Fitting a minibinder to the helices of ferredoxin

This site on ferredoxin mixes two kinds of chemistry. Its helices expose greasy leucine, isoleucine and phenylalanine side chains beside glutamines and charged residues, so a binder must cover hydrocarbon without leaving polar groups stranded. All structures and binding effects described here come from computation, and none is measured.

The target sequence is MVNKIWFKKWRTEMDFKKYENCIEACHVCAAYCDKCATECLKEDNVKMMAECIRLNMQCAQICRLAASFMAQESEFAHEICRLCADICKKCGDECAKHDAPHCQECAQACHRCAEECAAMAS

The starting binder, 65 residues long, is QKLTAETLFEIFKPKLLPEKREEMKKIAEEEKRNKGGPISTETALRMLDVRMENQQEMFERLLKA

Backbone model:
Amino acid sequence: MVNKIWFKKWRTEMDFKKYENCIEACHVCAAYCDKCATECLKEDNVKMMAECIRLNMQCAQICRLAASFMAQESEFAHEICRLCADICKKCGDECAKHDAPHCQECAQACHRCAEECAAMAS
Amino acid sequence: QKLTAETLFEIFKPKLLPEKREEMKKIAEEEKRNKGGPISTETALRMLDVRMENQQEMFERLLKA
């Protein structure tokens, strides 16, 4: 009895471990995207920040979705990660255009997440 | 497993209000059957916008109830 329970627990832990770094990167990225969108709305030239805000909101959504799919071992986890990598790259590239600290920090988080998700999708 | 625009729509559909279901369905149909190819990033972005609008509308209705 204990051997079978221990074996199932060990196997489940090993499977989740391959996703762990990507899931963490996704949650960090989603947080920075939400923060960046919020801070961009406070800037004097909000119209200049419109694309950044839109991408941040979209990126936060896909990051949360990717983390959920990986945690649930969804058959679509790798394909969601492909979308997440693409969207995070777009968001990171857009944020990098702006000098504001919240944009630069978000760009770094998005680019890191894009790398983790791209590796997961391959 | 390939993730097509139709498949992603079906994944989102149960949690969408009827009018948002129709809007997202049109987006998936506009992607067109590209021989069952994977959903494009641009189409996924459009679907995420509709999903966000849906969540805002549902929350607003809940607060009014």

Each mutant is compared with the parent, the best design up to that point. Substitutions always refer to the binder.

Does L8F+S40T leave binding intact? Yes, and it is predicted to improve it. In helix 1, the binder's Leu8 only grazes the target's Ile80, whereas Phe8 rests against Ile62, Leu65, Ile80 and Leu83. Loop residue 40 brushes the target's Leu83 either way, and binder Ile11 loses contact with target Phe76. The larger ring probably fills a hydrophobic space, although the two substitutions are not separated. Both are carried forward.

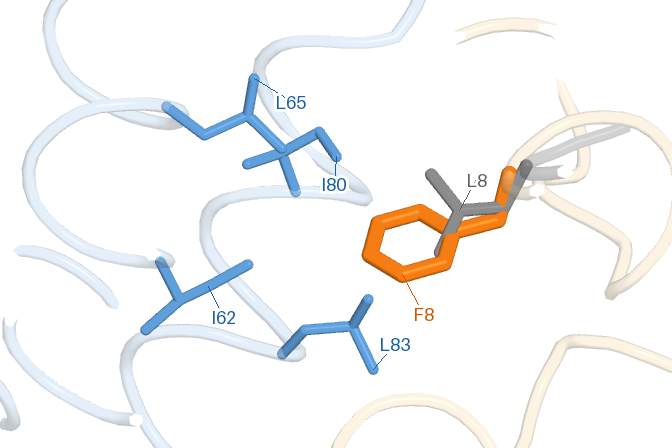
L8F beside target Ile62, Leu65, Ile80 and Leu83, with the old side chain gray, the new one orange and target residues blue. In every panel, a dashed line is a polar contact in that particular model; the text follows the consensus of the predictions, so the two can differ.

Is A44L+D49N harmful or helpful? Very harmful, by prediction. In the parent's helix 3, Ala44 sits against the target's Leu83 and Asp49 hydrogen-bonds to its Gln58. The mutant has no reliable bound arrangement. Leucine may crowd a tight spot, or the loss of negative charge may matter. The parent stays.

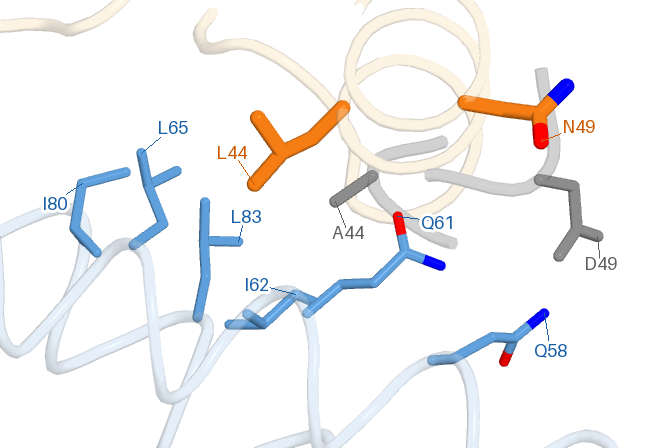
A44L+D49N with target Gln58, Gln61, Ile62, Leu65, Ile80 and Leu83.

Which binds more tightly in the model, L45V+D49N or the parent? The parent, by a wide margin. Val45 in helix 3 still touches the target's Gln58 and Ile87, and Asn49 keeps the hydrogen bond to Gln58, though binder Phe8 slips off target Ile62. So small a change in contacts hardly explains the loss. Two poor mutants now share D49N, which casts suspicion on it without isolating it.

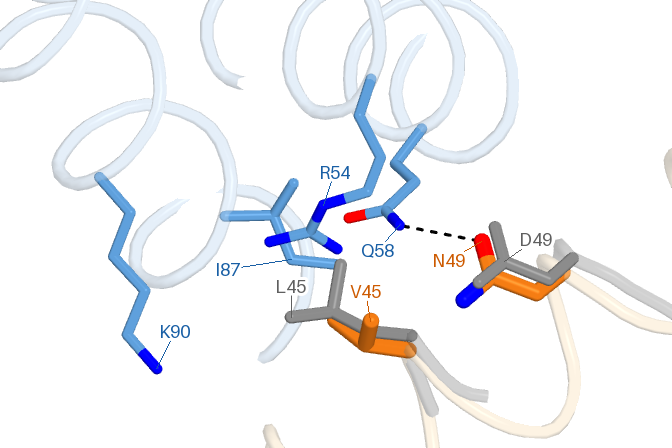
L45V+D49N with target Arg54, Gln58, Ile87 and Lys90.

Gain, loss or no change from K2E+R51N? A predicted gain. Residue 2, in the opening loop, skims the target's Phe76 and now also its Glu79. Asn51 in helix 3 hydrogen-bonds to the target's Gln61 just as arginine does, so a short amide can serve here. The contacts give no clear reason for the gain. This mutant becomes the parent.

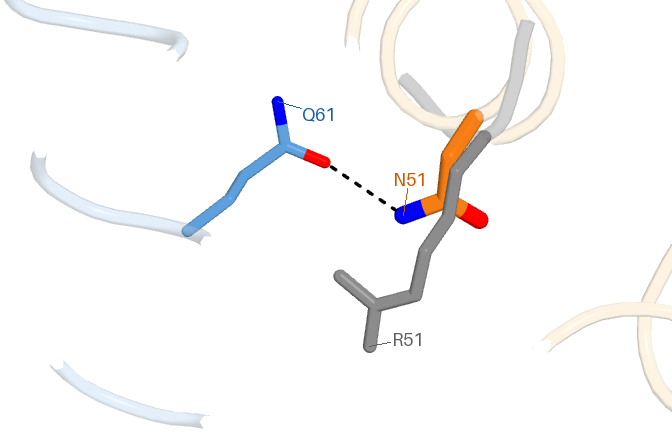
R51N with target Gln61.

Does binding survive P38E+D49Q? No, it is predicted to suffer badly. The binder's loop residue Pro38 lies lightly against target Glu79 and Arg82, and Glu38 brings a like charge close to Glu79. In this parent, Asp49 forms a salt bridge with the target's Arg54 and a hydrogen bond with Gln58, while Gln49 scarcely reaches either. Repulsion and lost pairing plausibly outweigh a new contact between binder Met52 and target Gln58. Neither substitution is kept.

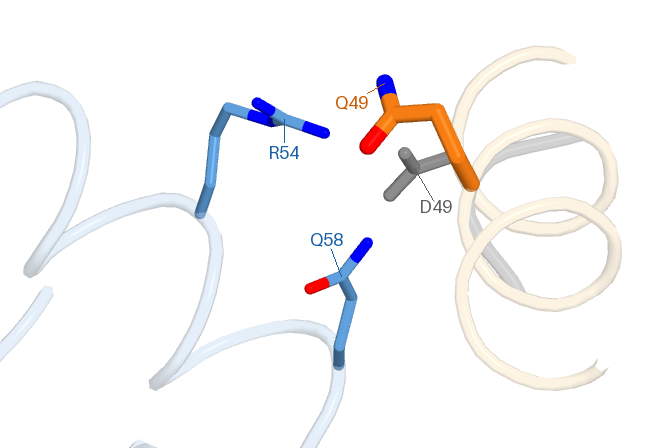
D49Q with target Arg54 and Gln58.

Is E57L+F59H harmful or helpful? Helpful, according to the prediction. Both positions lie in the binder's helix 3 and make no lasting contact with the target, before or after. An effect on the binder's own fold is possible, but the interface offers no explanation. Both substitutions join the parent.

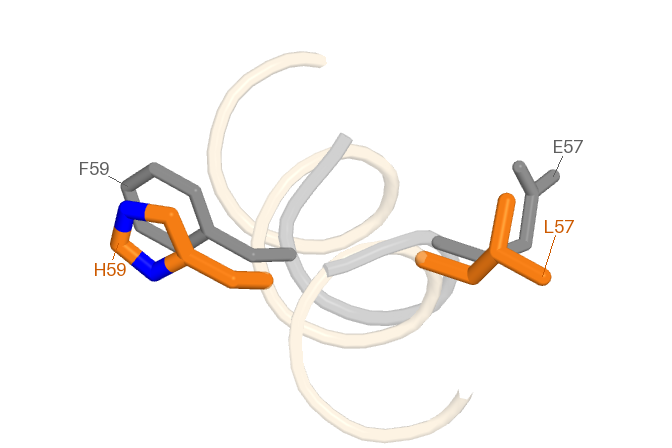
E57L+F59H, with no target residue close enough to draw.

Compare R21Q+E31F with the parent: which is expected to bind more tightly? The parent is, and it stays. These helix 2 positions have no steady hold on the target in either design, so contacts do not explain the drop. Removing two charged side chains might disturb interactions within the binder.

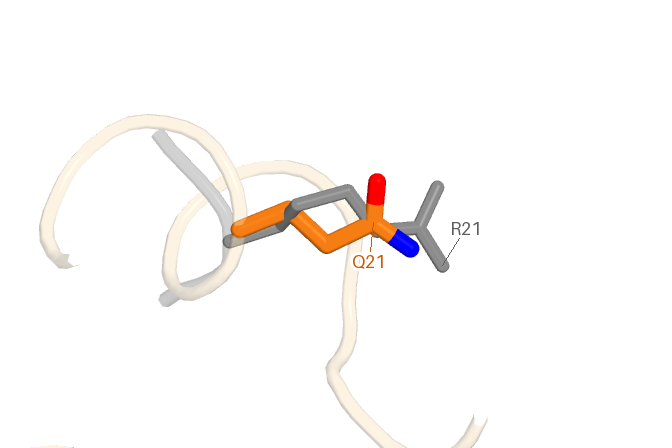
R21Q, with no target residue close enough to draw.

Gain, loss or no change from T41N+L45K? A large predicted loss. In the parent's helix 3, Thr41 hydrogen-bonds to the target's Asp86 and leans on Lys90. Leu45 lies against target Gln58 and Ile87, with a hydrogen bond to Gln58 involving the backbone. The mutant finds no convincing placement, perhaps because lysine puts a charge against hydrophobic Ile87, though Asn41 may contribute. The parent is unchanged.

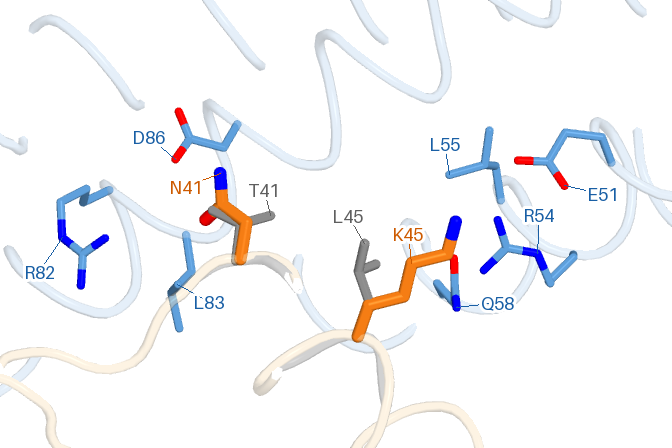
T41N+L45K laid onto the parent's pose, with target Glu51, Arg54, Leu55, Gln58, Arg82, Leu83 and Asp86.

Does E2R+E42P leave binding intact? Yes, predicted binding is essentially untouched. Binder residue 2 grazes the target's Phe76 with either charge. Pro42 gives up the salt bridge between binder Glu42 and target Lys90, which suggests that this pair adds little. Proline is also often tolerated near the start of a helix, as here. With no gain, the parent stays.

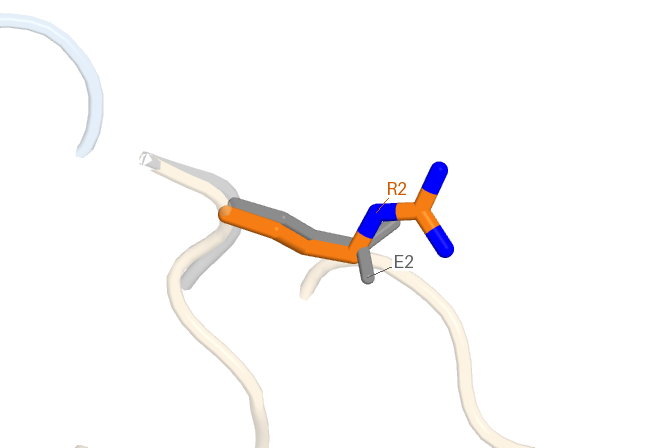
E2R, with no target residue close enough to draw.

Is Q1Y+L48P harmful or helpful? Severely harmful, the model suggests. The parent's terminal Gln1 rests on target Glu75 and Phe76, while Leu48 lies against target Gln58 and Gln61, with a backbone hydrogen bond to the latter. No trustworthy complex emerges for the mutant. Proline lacks a backbone NH and probably disrupts helix 3 here, while the effect of Tyr1 is unknown. Both are discarded.

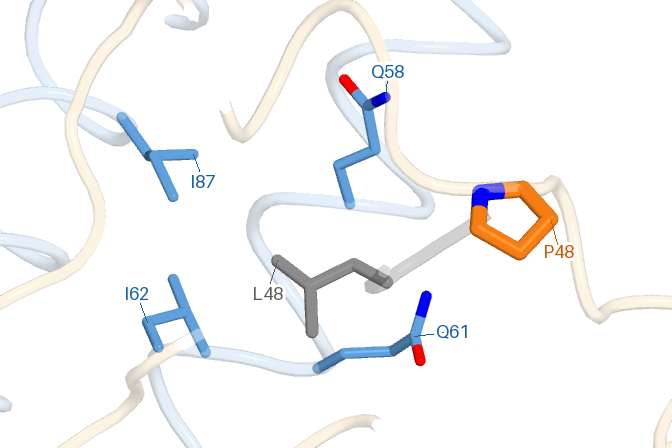
Q1Y+L48P's proline laid onto the parent's pose, with target Gln58, Gln61, Ile62 and Ile87.

Which has the tighter predicted binding, L48Q+M52F or the parent? The parent, by far. Gln48 touches the target's Gln58 and hydrogen-bonds to its backbone, but gives up leucine's contacts with Gln61. Phe52, one turn along helix 3, meets target Met57 as methionine does. Elsewhere, binder Asn51 loses its bond to target Gln61, and Phe8 leaves target Leu65. A polar group at 48 or a rigid ring at 52 may shift how the binder sits.

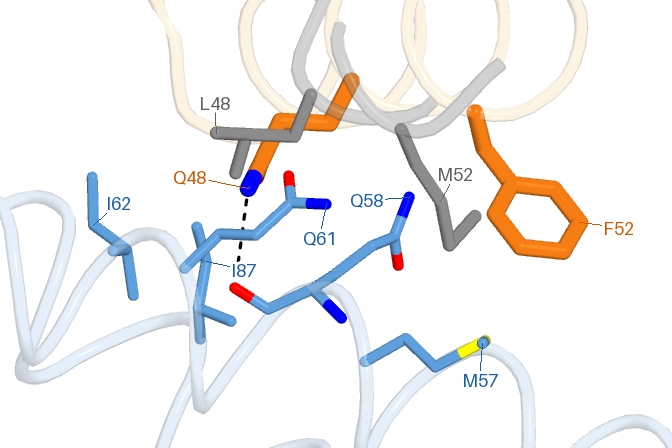
L48Q+M52F with target Met57, Gln58, Gln61, Ile62 and Ile87.

Gain, loss or no change from F8L+H59K? A loss, by prediction. Where Phe8 engages the target's Ile62, Leu65, Ile80 and Leu83, leucine only brushes Leu65 and Ile80, and binder Ile11 also loses Leu65. Binder residue 59 remains out of steady contact. An underfilled hydrophobic patch is the likeliest cause, and the parent is retained.

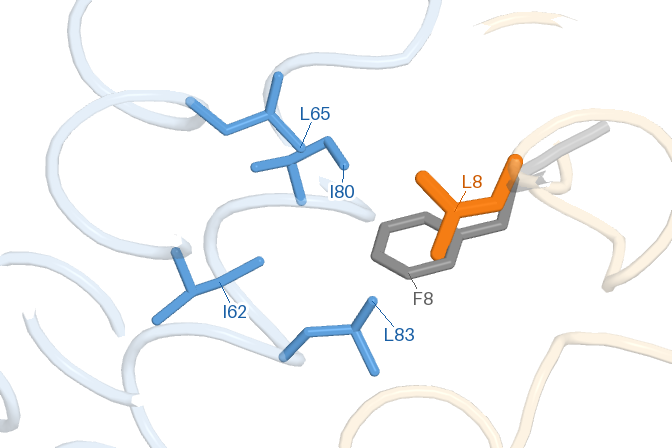
F8L with target Ile62, Leu65, Ile80 and Leu83.

Does E2K+F8L leave binding intact? No, it greatly impairs predicted binding. Leu8 again gives up the ring's close packing, and binder Ile11 again leaves target Leu65. Lys2 skims the target's Phe76 and Glu79, which does not explain why this drop is steeper. The repeated loss supports phenylalanine at 8, and the parent stands.

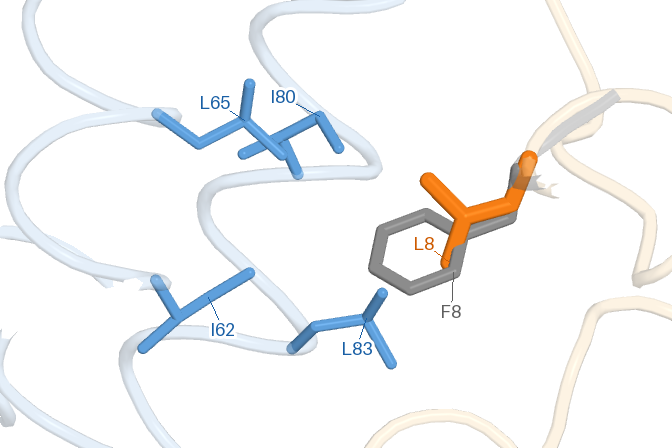
F8L among target Ile62, Leu65, Ile80 and Leu83.

Is L3Q+L45P harmful or helpful? Strongly harmful, as modelled. The parent's loop residue Leu3 covers target Phe76, Glu79 and Ile80, and Leu45 covers target Gln58 and Ile87. The mutant cannot be placed with confidence. Glutamine is a poor match for Phe76 and Ile80, and proline may distort helix 3, so either could be responsible. Neither is carried forward.

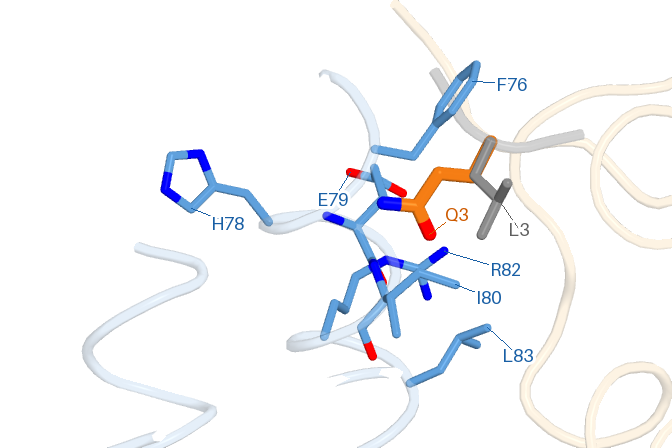
L3Q laid onto the parent's pose, with target Phe76, His78, Glu79, Ile80, Arg82 and Leu83.

Compare E2D+A44V with the parent: which binds more tightly? Neither; the predictions look equivalent. Asp2 grazes the target's Phe76 as glutamate does, and Val44 keeps alanine's contact with Leu83. Binder Thr41 gains target Ile87, but Phe8 and Ile39 lose target Leu83, and Ile39 loses its backbone hydrogen bond to Arg82. Valine seems to fit at the cost of nudging its neighbors. The parent stays.

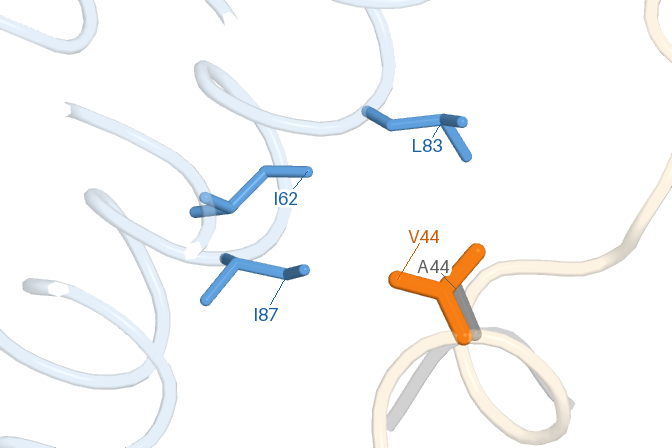
A44V with target Ile62, Leu83 and Ile87.

Gain, loss or no change from F8D+L45Y? A heavy predicted loss, with no dependable bound arrangement. Aspartate would place a charge in the hydrophobic patch that Phe8 covers, and tyrosine may be too bulky for Leu45's place against target Gln58 and Ile87. Neither is kept.

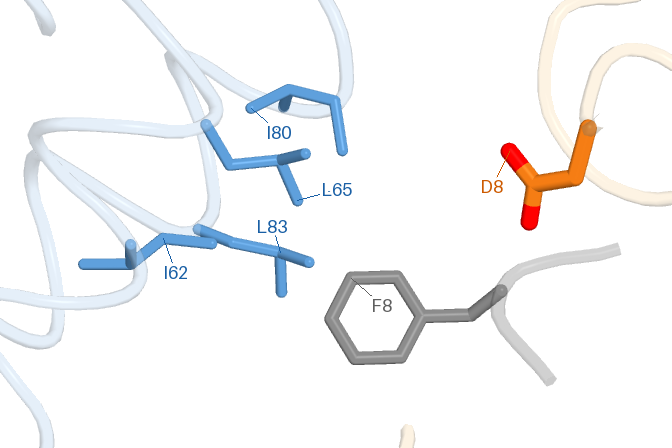
F8D laid onto the parent's pose, with target Ile62, Leu65, Ile80 and Leu83.

The best design overall carries K2E+L8F+S40T+R51N+E57L+F59H. Its interface is modelled with confidence, and it is predicted to bind far better than the starting design.

Its sequence is QELTAETFFEIFKPKLLPEKREEMKKIAEEEKRNKGGPITTETALRMLDVNMENQQLMHERLLKA

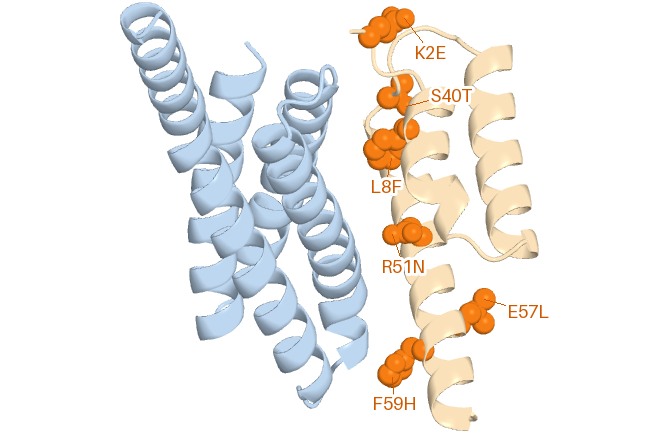
The final complex, with the target pale blue, the binder pale orange and side chains that differ from the start as orange spheres.

The predictions favor a large hydrophobic ring at binder position 8, spanning the target's Ile62, Leu65, Ile80 and Leu83, with Leu3 and Ile11 extending the nonpolar cover to target Phe76 and Phe69. Along helix 3 they favor alanine or valine at 44, leucine at 45 and 48, and aspartate at 49, near target Gln58 and Arg54. Thr41, Asn51 and Met52 meet the target's Asp86, Gln61 and Met57, respectively. The charge at binder position 2 and the salt bridge from 42 appear less important.

The predictions argue against shrinking residue 8, putting charged or polar groups on the hydrophobic contacts, neutralizing Asp49, placing an acid near the target's Glu79 at position 38, or inserting proline at 45 or 48. Since every mutant carries two substitutions, these preferences remain inferences, best supported where several mutants agree.